# Review of a minibinder against a GspH domain-containing protein

The target is the general secretion pathway GspH domain-containing protein from Candidatus Falkowbacteria, possibly a single domain of it.

Target sequence: MAVITIPALRHYEPSIKLKAESRQLVSDLRYAQQLTVTEQKTHYVEIDLIGKRYLVVKQENPSSPLKTVGLTEGINWQSVTGFDNNRVVFNSYGAVSQAGQIIIVNDQGNTYTINVKPSGYVQLQQ

Starting binder sequence: SSIDEIRRQLILALFKIQYEGDDDEDPDERDEAVSKAIELIQDEIDDPDKIDEAEEKLKEVLGDLYSDELRELFELLKRIAAQ

In silico complex, binder last:
Amino acid sequence: MAVITIPALRHYEPSIKLKAESRQLVSDLRYAQQLTVTEQKTHYVEIDLIGKRYLVVKQENPSSPLKTVGLTEGINWQSVTGFDNNRVVFNSYGAVSQAGQIIIVNDQGNTYTINVKPSGYVQLQQ
Amino acid sequence: SSIDEIRRQLILALFKIQYEGDDDEDPDERDEAVSKAIELIQDEIDDPDKIDEAEEKLKEVLGDLYSDELRELFELLKRIAAQ
């Protein structure tokens, strides 16, 4: 699509950014899950509320995160519940030790909810 | 081991089923089916005499979700178990 009006894109840009960031976090949660299964070594995703970022971490080497992803300007954590130390921890069968929920929000008040089920299923909801 | 590697590939294939499912279907019902299938993979594929039964149980739990990738992995598992 070579022509999309720039005013229309700017009107929806904060929602598009929030959706893209939410999909990236879901992808990185699934990445940590896949690594745990393939390597048979615990990985987790840590939500850093104060630092406005998340980290993909191999538990045996926590000082060298595999990924560090900062939230885009205008996007913030609204809540993170259910996870000790704000860590989504996968086991070697891809399940999580604690189920929970992550809600992210933009400056317009739009939200996406990421549910992490006991099985390790990562569900994205608006 | 070869069985352990196939088990890991089976688990990954089961998560693909969960993540590639139709958003209009009940994802909790799909998650329950996938969870039961993973439990079968954990213990019931180590015994060569039980692999056919394990596959049939997995087909029953998954129904229409049973994939060509799962079938291919079970064919490989059966060949290894026959050695």
């Amino acid at each position: 699509m070579a022509v999309i009006t720039i005013p229309a894109l700017r009107h929806y840009e904060p929602s598009i950014k929030l959706k893209a960031e939410s999909r990236q976090l879901v992808s990185d949660l699934r990445y940590a899950q896949q690594l745990t299964v393939t390597e048979q070594k615990t990985h987790y995703v840590e939500i850093d509320l104060i630092g406005k970022r998340y980290l993909v971490v191999k538990q045996e080497n926590p000082s060298s995160p595999l990924k560090t992803v900062g939230l885009t300007e205008g996007i913030n954590w609204q809540s993170v519940t259910g996870f000790d130390n704000n860590r989504v921890v996968f086991n070697s069968y891809g399940a999580v030790s604690q189920a929970g929920q992550i809600i992210i929000v933009n400056d317009q008040g739009n939200t996406y909810t990421i549910n992490v089920k006991p099985s390790g299923y990562v569900q994205l909801q608006q | 081991s070869s069985i352990d590697e196939i088990r890991r590939q089976l688990i990954l294939a089961l998560f693909k089923i969960q993540y590639e499912g139709d958003d209009d279907e009940d994802p909790d019902e799909r998650d329950e089916a996938v969870s039961k299938a993973i439990e079968l993979i954990q213990d019931e594929i180590d015994d060569p005499d039980k692999i056919d039964e394990a596959e049939e149980k997995l087909k029953e739990v998954l129904g229409d979700l049973y994939s060509d990738e799962l079938r291919e992995l079970f064919e490989l598992l059966k060949r290894i178990a026959a050695q």

All structures and binding effects here are computed predictions, and experiments might show otherwise.

Mutant 1. F15N+Q42E is far inferior to the starting design by the score. Originally, F15 on binder helix 1 rests against target Q33 and G94, while Q42 on helix 2 meets target Y93. The mutant cannot be placed reliably. Lost hydrophobic surface or added negative charge could be responsible.

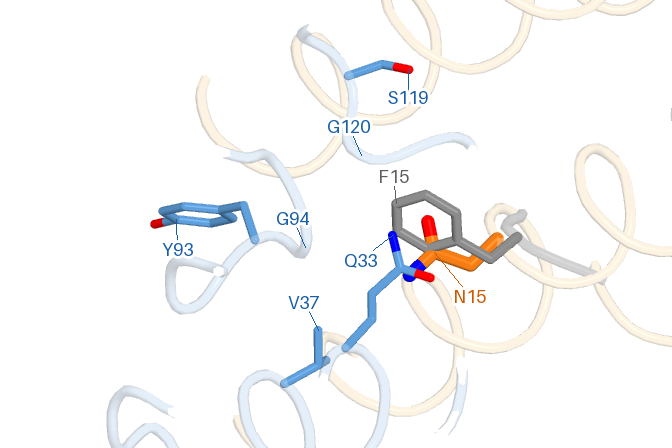
F15N overlaid on the earlier pose near target Q33, Y93 and G94, with the old side chain gray, the new one orange and target residues blue. Here and below, any dashes link polar atoms that lie close in one sampled model; only those that persist from model to model count as bonds in the text.

Mutant 2. With R8E+P27N, predicted affinity falls sharply. R8 on binder helix 1 lies across target V37, T38 and Q40, and P27 on helix 2 touches target Y121. The replacements reverse a charge and remove a rigid ring, and no dependable pose remains to show which matters more.

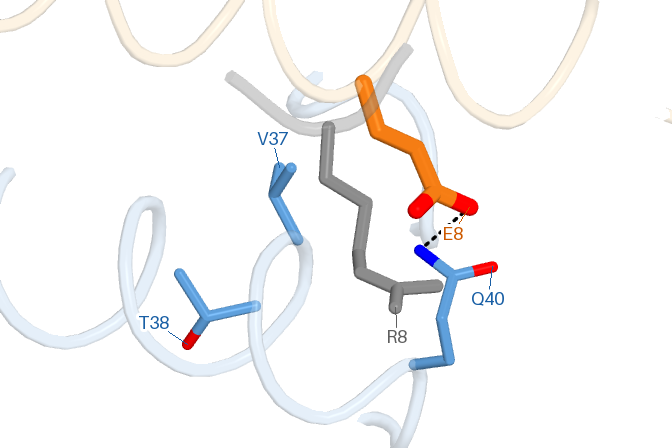
R8E beside target V37, T38 and Q40.

Mutant 3. I11Y+I38M is predicted to diminish binding. I11 on binder helix 1 sits against target V37 and Y93, whereas I38 on helix 2 only grazes Y93. A bulky tyrosine may fit poorly where isoleucine sat, but the mutant's placement is uncertain and the methionine could also contribute.

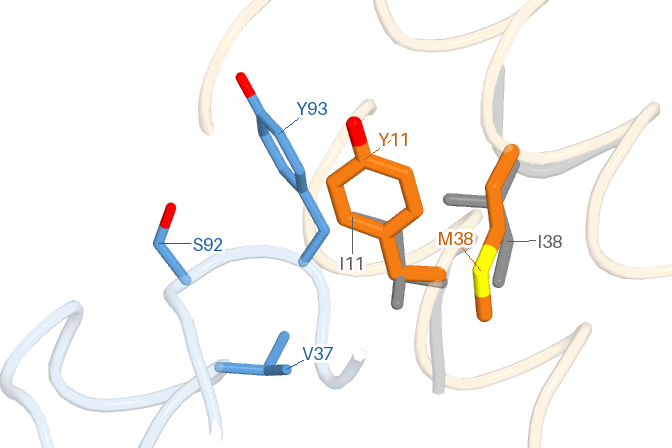
I11Y+I38M with target V37, S92 and Y93.

Mutant 4. R8F alone is far inferior by the score. The binder's arginine had covered target V37, T38 and Q40, and phenylalanine yields no convincing complex. This partly polar patch may need a flexible chain with a polar tip, though the poor result with glutamate in mutant 2 suggests charge could matter too.

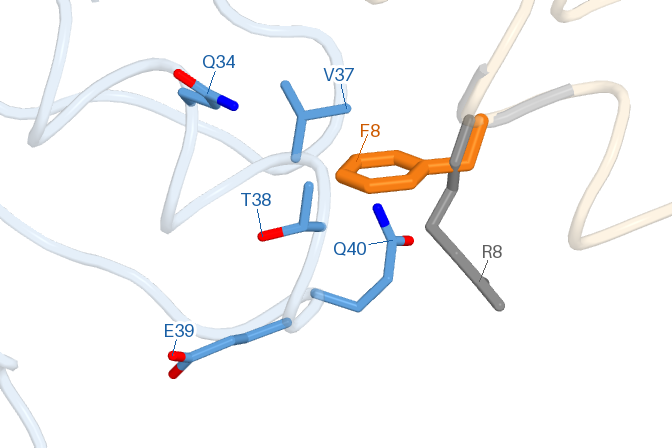
R8F overlaid on the earlier pose near target V37, T38 and Q40.

Mutant 5. With D31Q+Q42K, predicted affinity rises, and this mutant becomes the current lead. Both helix 2 positions keep their partners: binder Q31 hydrogen-bonds to target S119 and leans on Y121, and binder K42 lies against target Y93. Elsewhere, binder loop residue D22 gains a salt bridge to target R30. That bridge or the binder's reduced negative charge may help, but neither replacement can be credited alone.

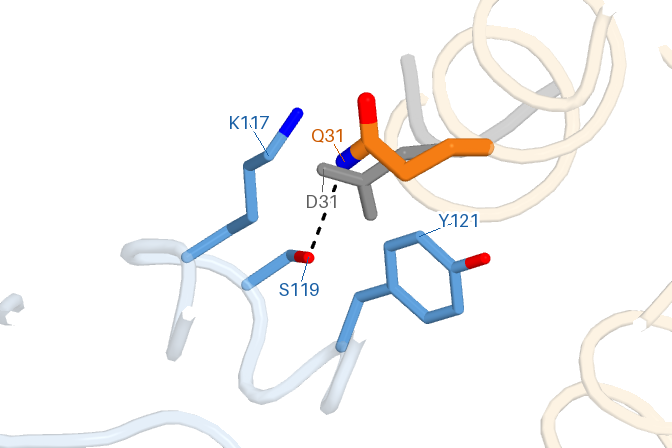
D31Q with target K117, S119 and Y121.

Mutant 6. S35F is inferior to the current lead by the score. The serine on binder helix 2 only brushes target S119, while phenylalanine presses against it. The added contact brings no benefit, perhaps because a large nonpolar ring is a poor partner for a small polar loop residue.

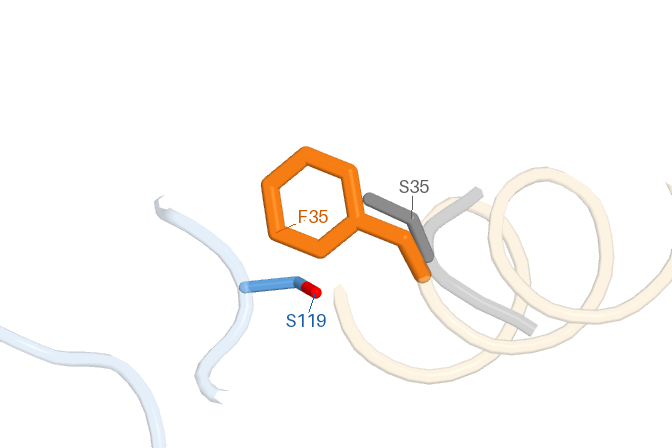
S35F beside target S119.

Mutant 7. I17A+K42Q is predicted to diminish binding. Position 17 on binder helix 1 has no lasting target contact with either side chain, and the restored Q42 still meets target Y93. The contacts leave the loss unexplained. Lysine may be preferable at 42, or isoleucine may support the binder's fold.

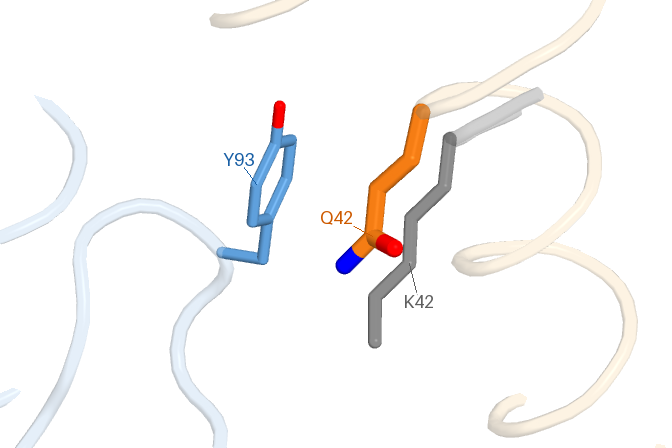
K42Q beside target Y93.

Mutant 8. With Y19L, predicted affinity falls steeply. The tyrosine on binder helix 1 contacts target R30 and Y121 and hydrogen-bonds to target Q33. Leucine keeps only the R30 contact. The site appears to need both the reach of the ring and a hydrogen-bonding group, which leucine lacks.

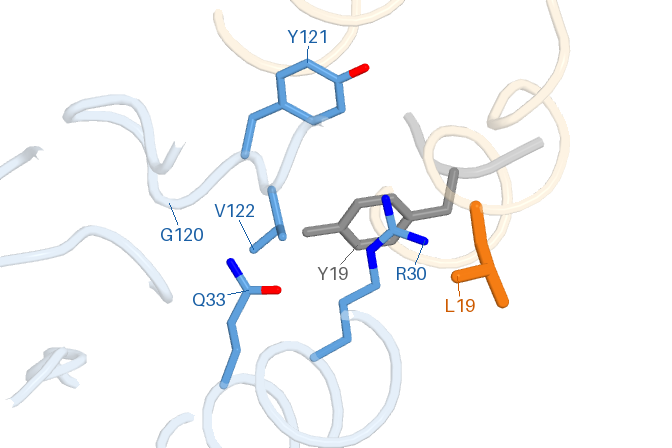
Y19L among target R30, Q33 and Y121.

Mutant 9. L12A is predicted to diminish binding greatly. In the current lead, this leucine on binder helix 1 nestles against Q34 and V37 of the target helix. With alanine, the binder has no well-defined placement. A methyl group is probably too short to fill the space between the two helices.

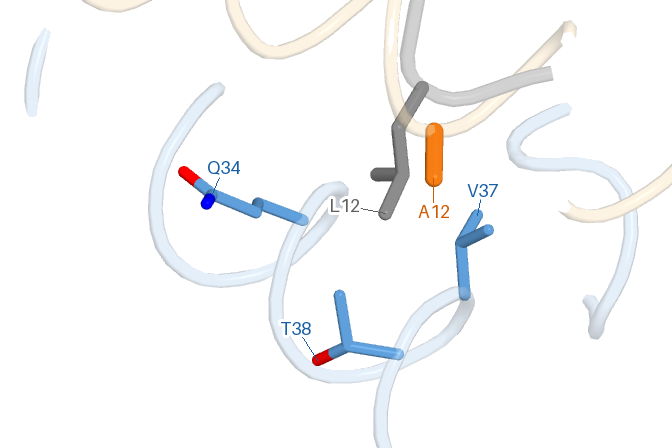
L12A facing target Q34, V37 and T38.

Mutant 10. F15S is far inferior by the score. It removes the binder ring that covers target Q33 and G94, leaving no trustworthy pose. Unlike mutant 1, this isolates position 15, and suggests that a small polar side chain cannot supply the packing needed over the target's glycine.

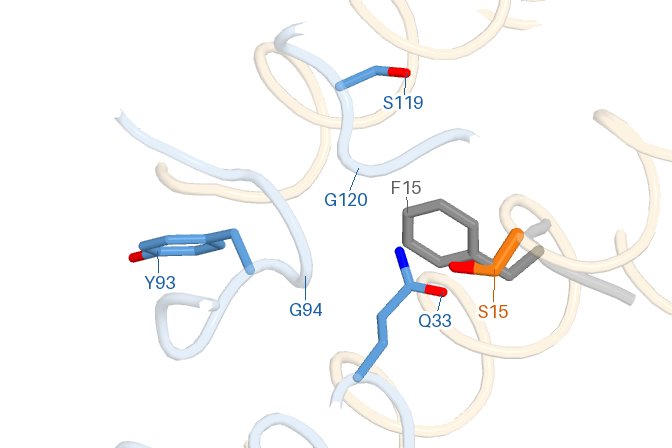
F15S near target Q33, Y93, G94 and S119.

Mutant 11. With P27M, predicted affinity falls. In the current lead, the proline on binder helix 2 only skims target Y121 and Q123. Methionine engages both, and binder D22 gains a hydrogen bond to Y121. These gains do not explain the decline; proline may be useful for shaping the start of its helix.

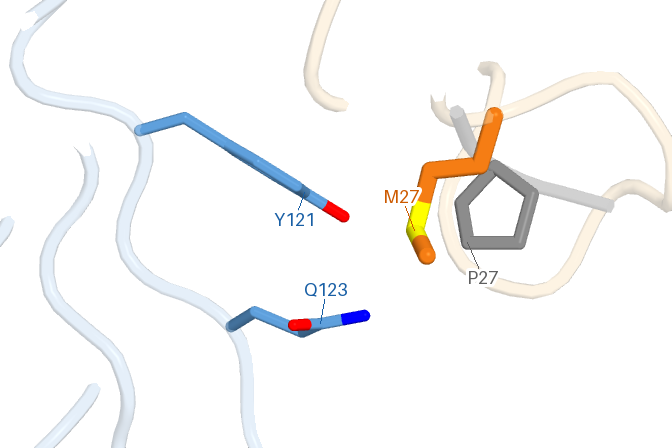
P27M beside target Y121 and Q123.

Mutant 12. D22N is inferior by the score. The neutral amide in the binder loop gives up the salt bridge to target R30 and finds no steady partner. Binder L12 also loses target Q34, although binder Y19 gains a hydrogen bond to the backbone of target V122. Since aspartate and asparagine are similar in size, the charge is probably what matters.

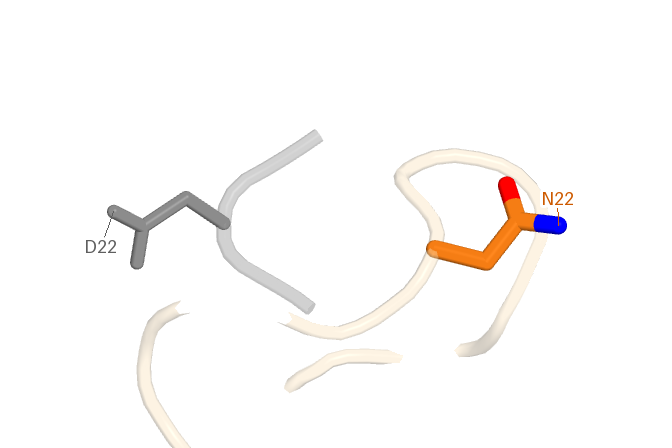
D22N with the old binder overlaid on the new pose and no target residue near enough to draw.

Mutant 13. Q18G leaves predicted affinity about unchanged, and the current lead stays. The glutamine on binder helix 1 had rested on target Y121; glycine hydrogen-bonds to it through the backbone instead. Binder R7, F15 and Y19 gain contacts with target Y93, Y121 and V122, respectively. Perhaps offsetting these, binder D28 loses its salt bridge to target K117, and binder Q31 its hydrogen bond to target S119.

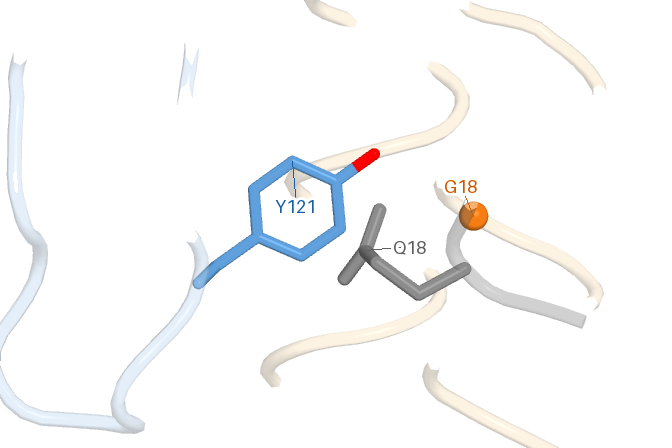
Q18G beside target Y121.

Mutant 14. F15D is predicted to diminish binding severely. The binder loses its ring against target Q33 and G94, and no credible complex emerges. Burying a carboxylate here would probably be costly, and the result echoes those with the other short polar side chains, serine and asparagine.

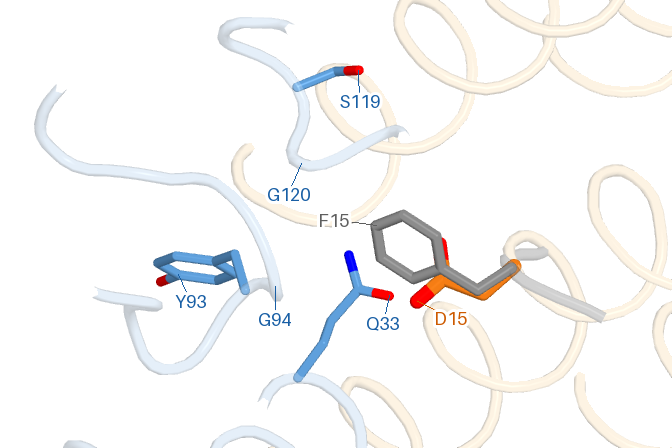
F15D overlaid on the earlier pose near target Q33, Y93 and G94.

Mutant 15. F15L is predicted to boost binding and joins D31Q+Q42K in the current lead. Binder L15 keeps the contact with target Q33 but no longer reaches G94. Aromaticity therefore seems unnecessary. Leucine retains the hydrophobic bulk that serine, asparagine and aspartate lack, and may fit the space more comfortably than phenylalanine.

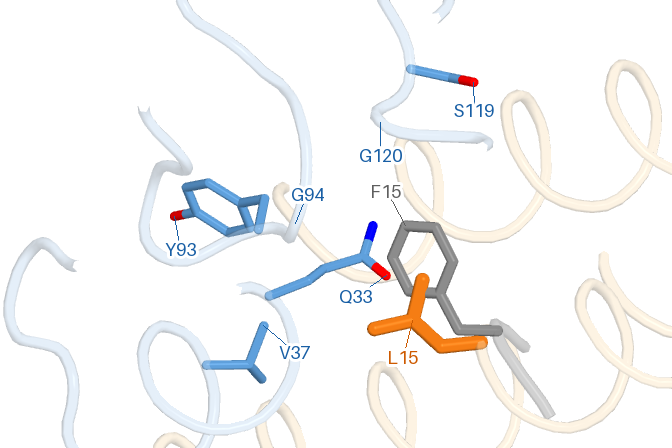
F15L among target Q33, V37, Y93 and G94.

Mutant 16. R8K+L15R is inferior to the current lead by the score. Binder K8 loses target V37, keeps Q40, and gains packing and a backbone hydrogen bond at T38. Binder R15 touches target Q33 and G94 and hydrogen-bonds to the backbones of Y93, G94 and S119. Binder Y19 also adds contacts along target G120 to V122. The cost of burying arginine or uncovering V37 may outweigh these gains, but the two effects cannot be separated.

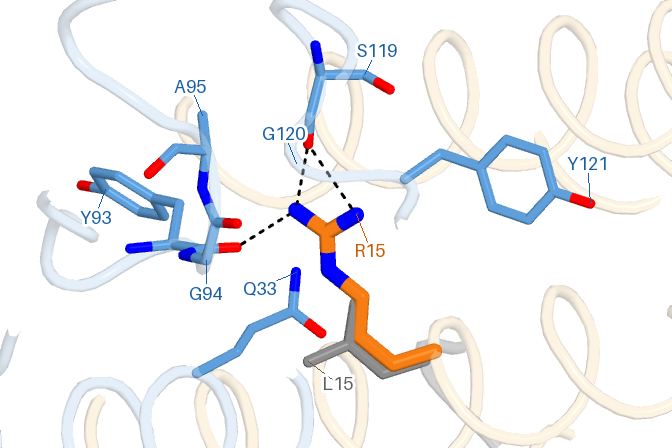
L15R with target Q33, Y93, G94 and S119.

Mutant 17. L76E is about level by the score and is not carried forward. Neither leucine nor glutamate at this position on binder helix 4 makes a persistent target contact, consistent with the lack of effect.

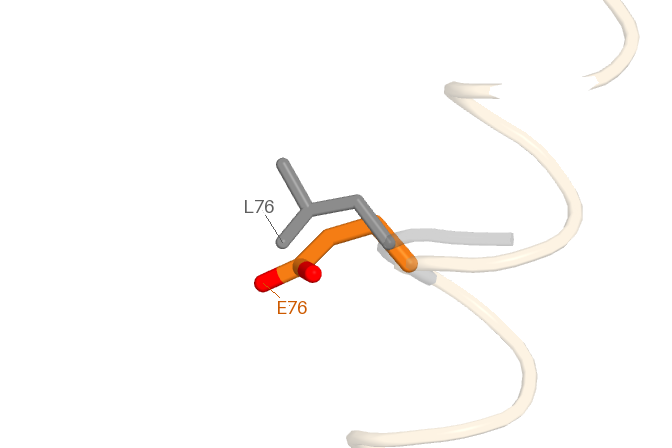
L76E, with no target residue close enough to show.

Mutant 18. With Q18G, now alongside L15, predicted affinity rises, and the replacement is kept. Binder G18 retains only a glancing contact with target Y121. Binder D28 again loses its salt bridge to target K117, and binder Q31 its hydrogen bond to target S119, so the contacts do not account for the gain. The same replacement was neutral alongside F15, which suggests that positions 15 and 18 jointly influence how helix 1 settles.

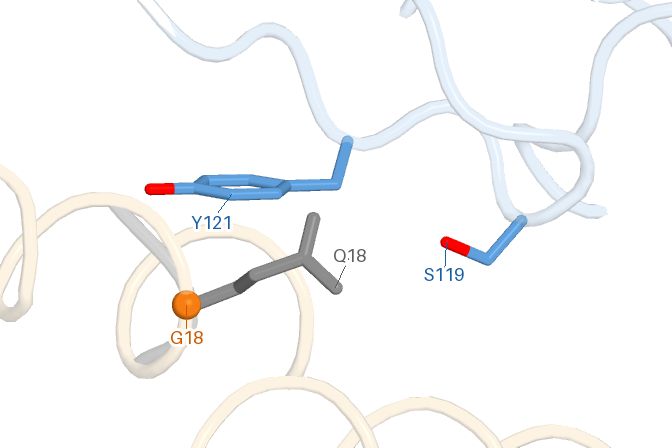
Q18G with target S119 and Y121.

The best design overall is mutant 18, which carries F15L+Q18G+D31Q+Q42K. It is far superior to the starting design by the score, and its interface is predicted with confidence.

Final binder sequence: SSIDEIRRQLILALLKIGYEGDDDEDPDERQEAVSKAIELIKDEIDDPDKIDEAEEKLKEVLGDLYSDELRELFELLKRIAAQ

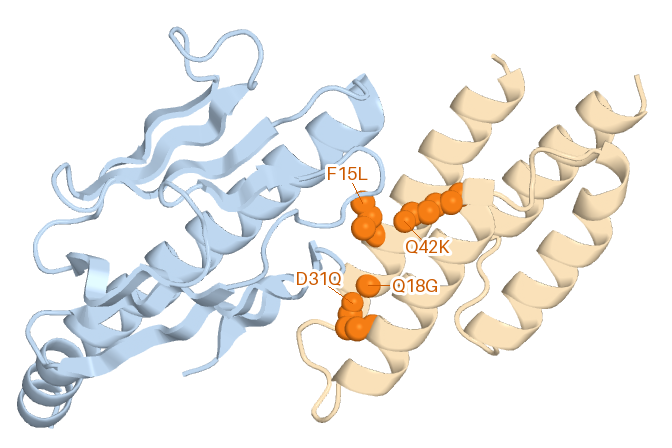
The whole final complex, with the target pale blue, the binder pale orange and side chains that differ from the start as orange spheres.

The predictions favor a binder whose first helix covers the target helix from R30 to T38. On the binder, that means arginine at 8 across target V37, T38 and Q40, and branched hydrophobic residues at 11, 12 and 15 against target Q33, Q34, V37 and Y93. Leucine is the best residue tried at 15, and glycine at 18 is favored in its company. Position 19 suits tyrosine, which in the final model lies against target R30 and hydrogen-bonds to Q33 and Q34.

Around this core, the predictions favor an acidic binder residue at 22 to pair with target R30, and proline at 27 beside target Y121. Binder Q31 and K42, against target Y121 and Y93, are supported only as a pair.

The predictions argue against short polar residues at binder position 15, alanine at 12, leucine at 19, phenylalanine at 8 or 35, methionine at 27 and loss of the charge at 22. Extra contacts alone are a poor guide on this target, since several mutants add them while predicted affinity falls.